Substitutions in a nanobody against an anti-sigma factor antagonist

The target is an anti-sigma factor antagonist from Cytophagales.

Target sequence: MKITQQSTESTLTLSLDGELDASSSVLLDTELSKPEILNNQKVLIDCRQLNYISSAGLGVFISHLQTFQDAGVKLVFFNMQDKVHNVFEILGLDSLMTIVPSEVEAVAV

Starting nanobody, numbered sequentially along the chain: QLQLVESGGGLVQAGGSLRLSCTASGSSDLMGWFRQGPGKEREFVAYIESIRGSTYYADSVKGRFTISRDNAKNTLYLQMNSLKSEDTAVYYCAALTDGDYLEVVWGKGTRVTVSS

The predicted pose of the binder on its target:
């Protein structure tokens, strides 16, 4: 899996390309754990190319939720494919996480 | 096939405490507790993940409930303190399994009744 990033003044976008499995979850966890990530107002996760998410991958996102909330940093998911989004809905994570259909909506959060 | 068995439910007075257990037949990287109160939809209570042991709680239980696990026993716990009548529900253990697609495995539930 590849993770690419794009920064603006107050927004970091991480684009996930491929499968978020046990090994690639370590890469994502490393990016989300960087101290400077909390200097952003928003961290956007572009899921357009995210084809699969493992339990380890979900665990990474969940493990960072409280830290982002405490720092006042918005974590926003967008372009999620239906097969991945359905897992989030079954787990009730769509009420805990901000998931929107498009980049325009994600930027407006 | 991963199997989950809850135990520890019962009748408890408001303000009391109860500890739920969930024994799993194998490991999972993400486990949690859900509950379904009378006439309500199933709702999230707490998650625990395996990378750092990080936890996350629904606002309604934060500060009162504690999720934990014992990896040696494949057992997930929910310590419930300062119980309220609103906590009356069937409590379900949940775990994610990886395969061709990600699936949620549910236990059969354990009933908790909080009396005033």
């Amino acid at each position: 899996m590849k993770i690419t990033q794009q920064s603006t003044e107050s927004t970091l976008t991480l684009s996930l390309d491929g499968e978020l499995d046990a090994s690639s979850s370590v890469l994502l966890d490393t990016e989300l754990s960087k101290p400077e990530i909390l200097n952003n107002q928003k961290v956007l996760i572009d899921c357009r190319q995210l084809n699969y998410i493992s339990s380890a991958g979900l665990g990474v996102f969940i493990s960072h939720l409280q830290t982002f909330q405490d720092a006042g940093v918005k974590l926003v998911f967008f372009n999620m494919q239906d097969k991945v989004h359905n897992v989030f809905e079954i787990l009730g994570l769509d009420s805990l996480m901000t998931i929107v259909p498009s980049e325009v909506e994600a930027v407006a959060v | 096939q991963l199997q989950l068995v809850e135990s520890g439910g019962g009748l408890v007075q408001a303000g009391g405490s109860l500890r739920l257990s969930c024994t799993a037949s194998g490991s999972s990287d993400l486990m949690g507790w859900f509950r379904q109160g009378p006439g309500k939809e199933r709702e999230f209570v707490a998650y625990i993940e395996s990378i750092r042991g990080s936890t996350y709680y629904a606002d309604s239980v934060k500060g009162r409930f504690t999720i934990s696990r014992d990896n040696a026993k494949n057992t997930l716990y929910l310590q419930m303190n300062s119980l309220k009548s609103e906590d009356t529900a069937v409590y379900y253990c949940a775990a994610l399994t990886d395969g061709d697609y990600l699936e949620v495995v549910w236990g059969k539930g354990t009933r908790v009744t909080v009396s005033s």

Every structure and outcome here comes from computation rather than experiment.

1. Is predicted binding impaired by Y47→R, D100→F and V104→W? Result: Yes, severely. In the parent sequence, meaning the best design so far, binder Y47 and V104 rest on a hydrophobic patch around target L91, while D100 only grazes the target. The variant has no reliable pose. Charge or extra bulk may suit that patch poorly, but no single substitution can be blamed.

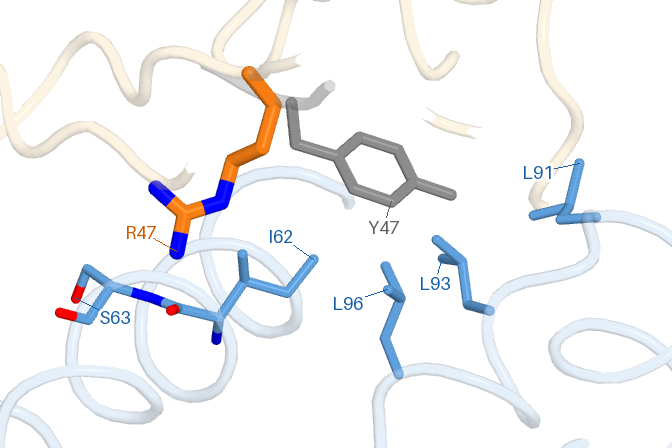
Y47→R near target I62, L91 and L93, with the old side chain gray, the new one orange and target residues blue. The close-ups each come from a single predicted structure, whose polar contacts are dashed; the discussion ignores those that don't recur across predictions.

2. Going by predicted binding, would we regret ordering D98→Q, Y101→V and L102→E? Result: Probably; it gets worse. Binder position 98 loses its hydrogen bonds to target S55, and position 102 gives up target I53, S54, S55 and L58, keeping only V87. Position 101 stays peripheral, so the other substitutions are likelier causes.

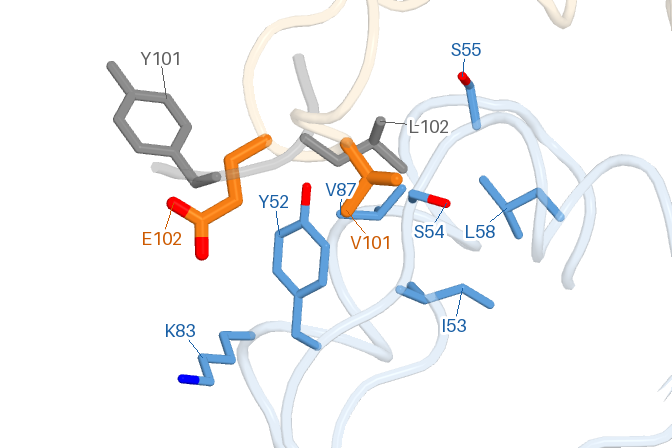
L102→E and Y101→V near target Y52, I53 and V87.

3. Assume D29→Y, L30→T and R52→E are introduced. Is binding predicted to drop? Result: Yes, sharply. In the parent sequence, D29 touches target S55, L30 sits against target L58 and I62, and R52 forms a salt bridge with the target's own D29. Reversing that charge could cause repulsion, though the variant's placement is too uncertain to tell.

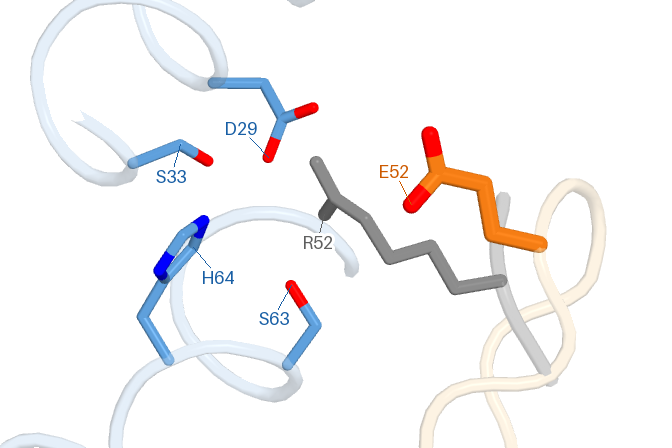
R52→E near target D29, S63 and H64.

4. If we make Y47→P, do we lose predicted affinity? Result: No, it is roughly kept. Proline still touches target I62 but loses the tyrosine's contact with target L93 and its hydrogen bond to the L91 backbone. A new hydrogen bond from binder R52 to target S63 may compensate. The parent sequence stays.

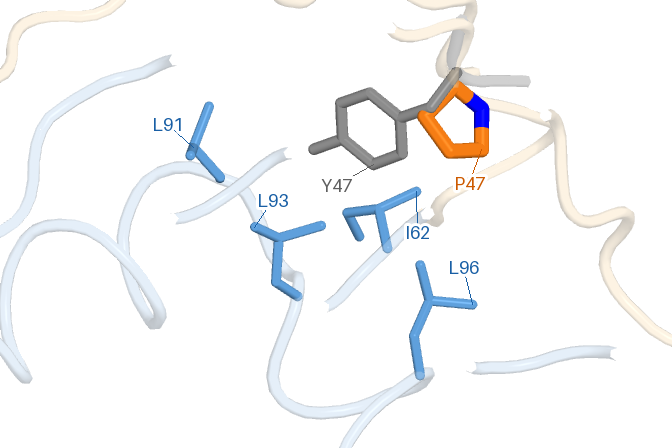
Y47→P near target I62, L91 and L93.

5. Is modelled binding worse or better with I51→F? Result: Neither; it is about the same. The larger ring keeps target V60 and also reaches target V26 and D29, while binder Y56 lets go of target Q69. The extra reach brings no net benefit, and the substitution is dropped.

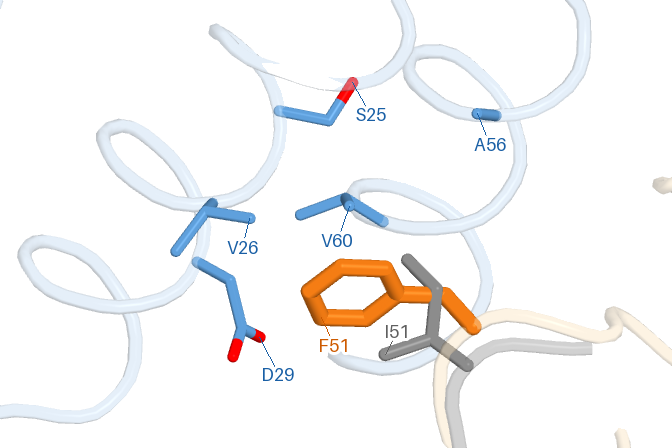
I51→F near target V26, D29 and V60.

6. Is predicted binding increased, decreased or unchanged by D98→Q? Result: Decreased. The aspartate hydrogen-bonds to the side chain and backbone of target S55, at the start of a helix, where a short acidic residue is often well suited. Longer, neutral glutamine probably cannot copy this, although its pose is uncertain.

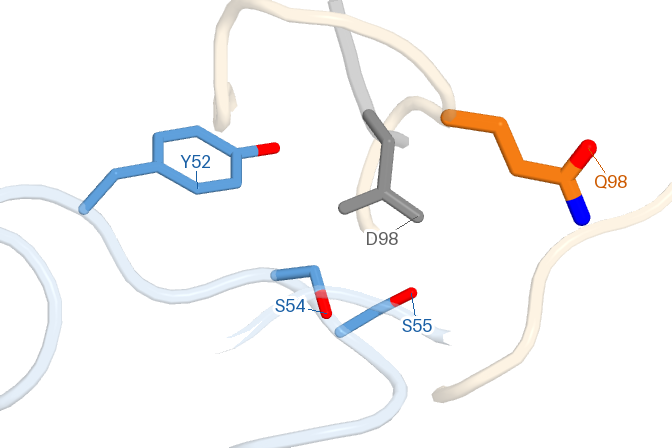
D98→Q near target Y52, S54 and S55.

7. Is computed binding impaired by L30→K and Y101→V? Result: Yes, greatly. The variant cannot be placed on the target with confidence. Binder Y101 only brushes target Y52 in the parent sequence, so the likelier problem is a charged lysine where L30 meets the hydrophobic target residues L58 and I62.

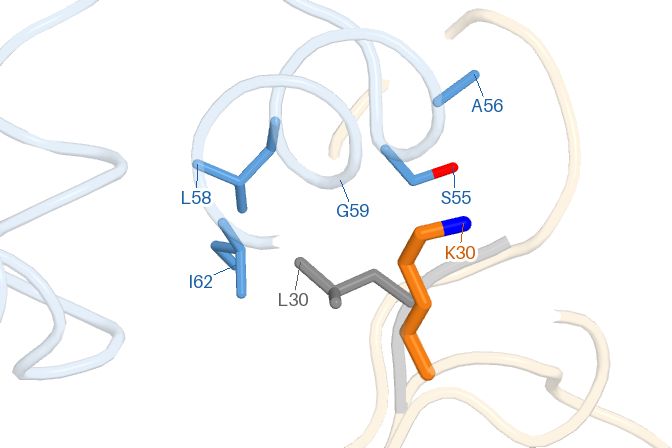
L30→K near target L58, G59 and I62.

8. Would we regret ordering Y56→L? Result: No, predicted binding improves. The tyrosine touches target L65, Q66 and L96 and hydrogen-bonds to target Q69. Leucine leaves both glutamines and settles against target I62, L65 and L96, suggesting that a compact hydrophobic fit outweighs the polar contacts here. Binder R52 also gains a hydrogen bond to target S63. This variant becomes the parent sequence.

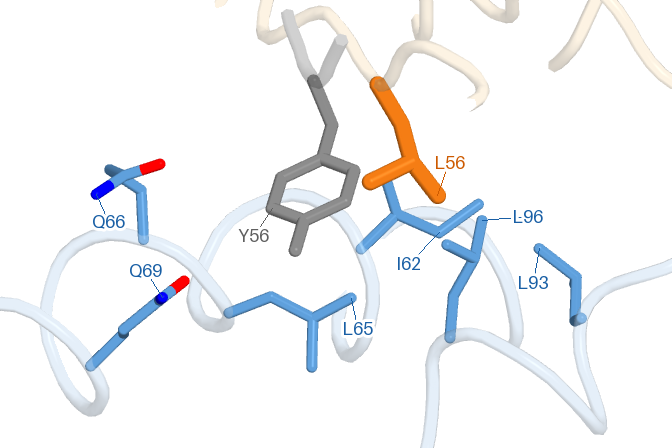
Y56→L near target I62, L65, Q69 and L96.

9. Suppose we introduce D29→Q, Y47→W and E49→L. Is binding predicted to drop? Result: Yes, it falls. Binder position 29 loses target A56 and only skims S55. Tryptophan keeps the hydrogen bond to the target L91 backbone but loses L93, and leucine keeps target G59 and S63. Binder I51 also leaves target V60. Any of these losses could contribute.

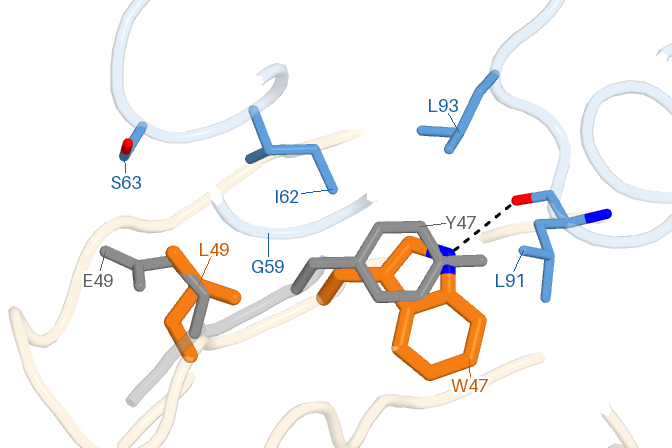
Y47→W and E49→L near target G59, S63, L91 and L93.

10. If we make I51→L and L96→R, do we lose affinity? Result: Yes, predicted affinity falls steeply. In the parent sequence, I51 touches target V60, and binder L96 lies against target S55 and L91. A long, charged arginine may be hard to fit there, but no dependable pose is available to show it.

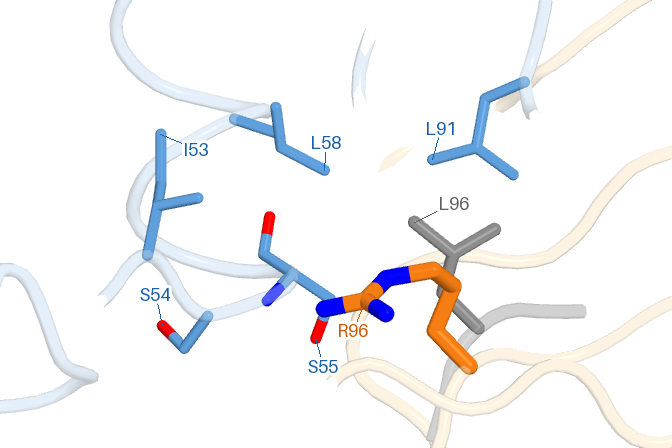
Binder L96→R near target S55, L58 and L91.

11. Is expected binding worse or better with D29→M, D98→T and Y101→V? Result: Worse. Methionine keeps target S55 but loses A56, and neither T98 nor V101 holds a lasting contact with the target. Losing the hydrogen bonds to target S55 is a plausible cause, in line with variant 6.

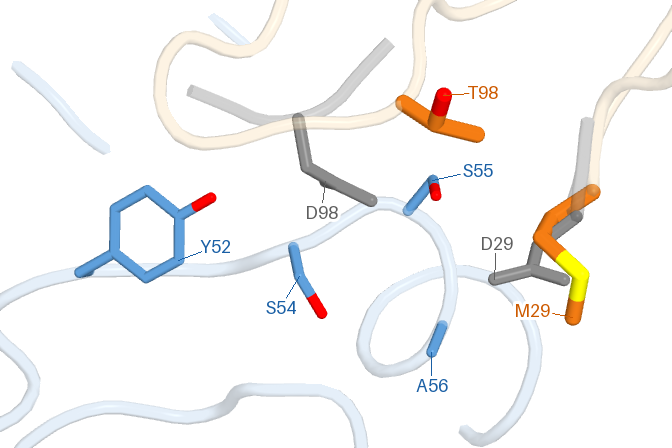
Binder D98→T and D29→M near target S54, S55 and A56.

12. Do E49→V and V104→I leave predicted binding increased, decreased or unchanged? Result: Increased, by a large margin. V49 stays on target G59 and trades S63 for I62, while I104 adds target I90 to L91. Binder R52 gains a hydrogen bond to target H64, and I51 shifts from target V60 to target D29. Better hydrophobic matching may explain the gain, though neither substitution is tested alone. Both enter the parent sequence.

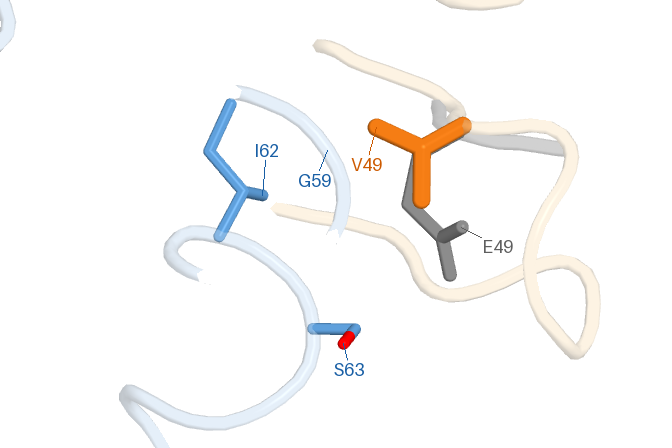
E49→V near target G59, I62 and S63.

13. Is modelled binding impaired by L30→I and L102→I? Result: No, it is essentially preserved. I30 keeps target L58 and exchanges I62 for S55 and G59, while I102 touches the same target residues as the leucine. The isomers seem about equally suitable in this setting, and the parent sequence is retained.

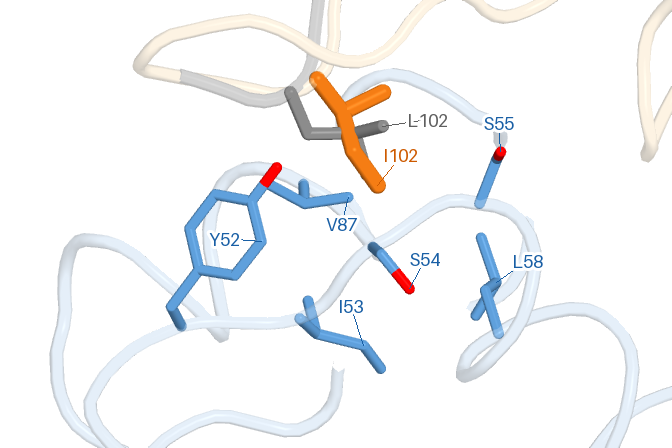
L102→I near target I53, S54, S55 and V87.

14. Would we regret ordering I51→D and L102→H? Result: Probably; predicted binding gets much worse. D51 finds no stable contact, perhaps repelled by target D29, and binder R52 loses its hydrogen bonds to target S63 and H64. H102 gains a hydrogen bond to the target I53 backbone but leaves target S54 and S55.

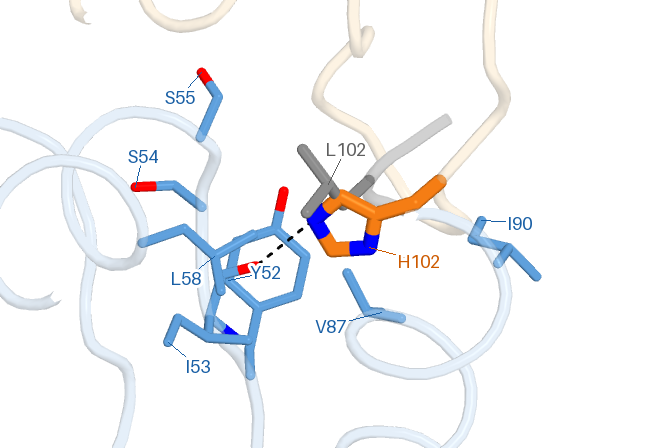
L102→H near target Y52, I53 and V87.

15. Assume L102→Y is introduced. Is binding predicted to drop? Result: No, it stays about level. Like histidine, tyrosine trades target S54 and S55 for Y52 and a hydrogen bond to the I53 backbone. That this trade is tolerated points toward I51→D as the main problem in variant 14. The parent sequence keeps L102.

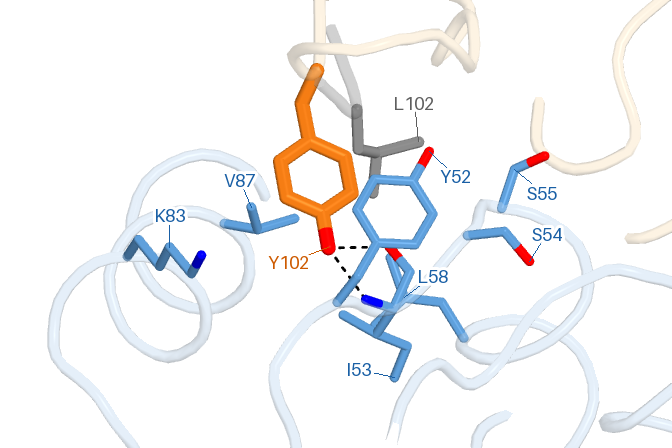
L102→Y near target Y52, I53 and V87.

16. If we make I51→P, do we lose predicted affinity? Result: Yes, a great deal. The isoleucine's contact with target D29 disappears with nothing lasting in its place, and binder D29 loses target A56. These modest losses hardly explain so large a fall; proline may distort the loop carrying binder R52.

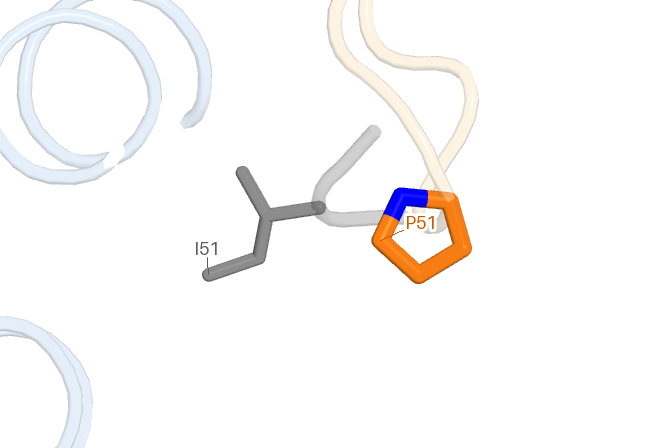
I51→P, with the old binder laid onto the new pose and no target residue close enough to draw.

17. Is computed binding worse or better with L30→I, I51→L and L102→I? Result: Better. Position 51 moves from target D29 to the hydrophobic V60, I102 adds target L58, and I30 sits as in variant 13. Binder D29 gains a hydrogen bond to target S55. Only I51→L separates this from variant 13, so it earns the credit in this background, which also casts suspicion on L96→R in variant 10. All three substitutions join the parent sequence.

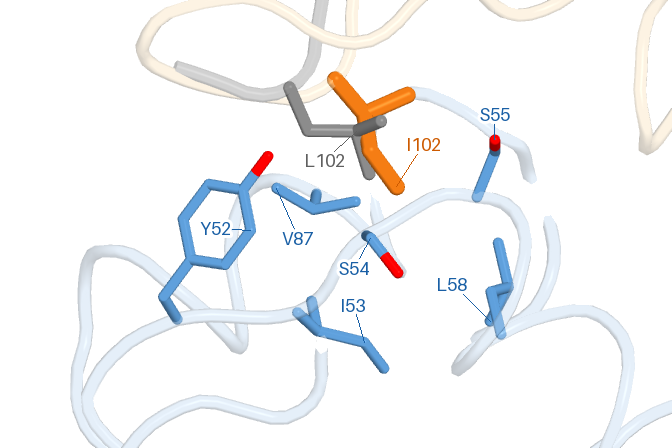
L102→I near target I53, S55, L58 and V87.

18. Is predicted binding increased, decreased or unchanged by I30→L, V49→T and I102→L? Result: Decreased. L30 returns to target L58 and I62, L102 loses target I53, L58 and V87, and binder D29 loses its hydrogen bond to target S55. Threonine keeps valine's contacts but brings a hydroxyl to the nonpolar surface of target G59 and I62. Either the looser packing or that polarity could be responsible.

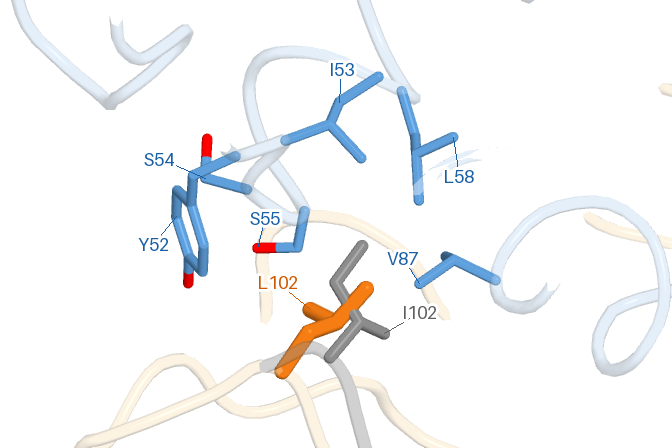
I102→L near target I53, S55, L58 and V87.

The best design overall is variant 17, predicted to bind far better than the starting nanobody. It carries L30→I, E49→V, I51→L, Y56→L, L102→I and V104→I.

Final sequence: QLQLVESGGGLVQAGGSLRLSCTASGSSDIMGWFRQGPGKEREFVAYIVSLRGSTLYADSVKGRFTISRDNAKNTLYLQMNSLKSEDTAVYYCAALTDGDYIEIVWGKGTRVTVSS

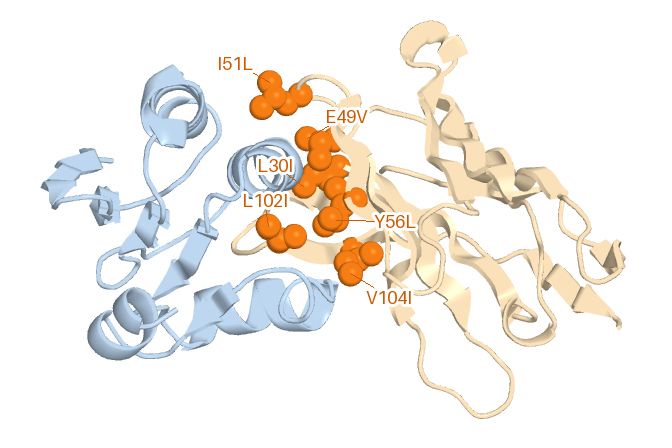
The final complex, with the target pale blue, the binder pale orange and side chains that differ from the start as orange spheres.

For this target, the predictions favor aliphatic side chains over its hydrophobic helical surface. Binder I30, V49, L51 and L56 cover target L58, G59, V60, I62 and L65. Binder L96 and I104 meet target L91, and I102 spans target I53, L58 and V87. There is some latitude: phenylalanine at 51, tyrosine at 102 and proline at 47 are each tolerated without a gain.

The predictions also favor specific polar partners around that packing. Binder D98 and D29 hydrogen-bond to target S55, and binder R52 pairs with target D29, S63 and H64. Of these binder residues, only D98 is tested alone, and every variant replacing it fares worse.

The clearest things to avoid are losing that aspartate and placing proline at binder position 51. The predictions also disfavor variants that add charge at binder positions 30, 47, 51, 96 or 102, or reverse it at 52, although that evidence comes entirely from combined substitutions.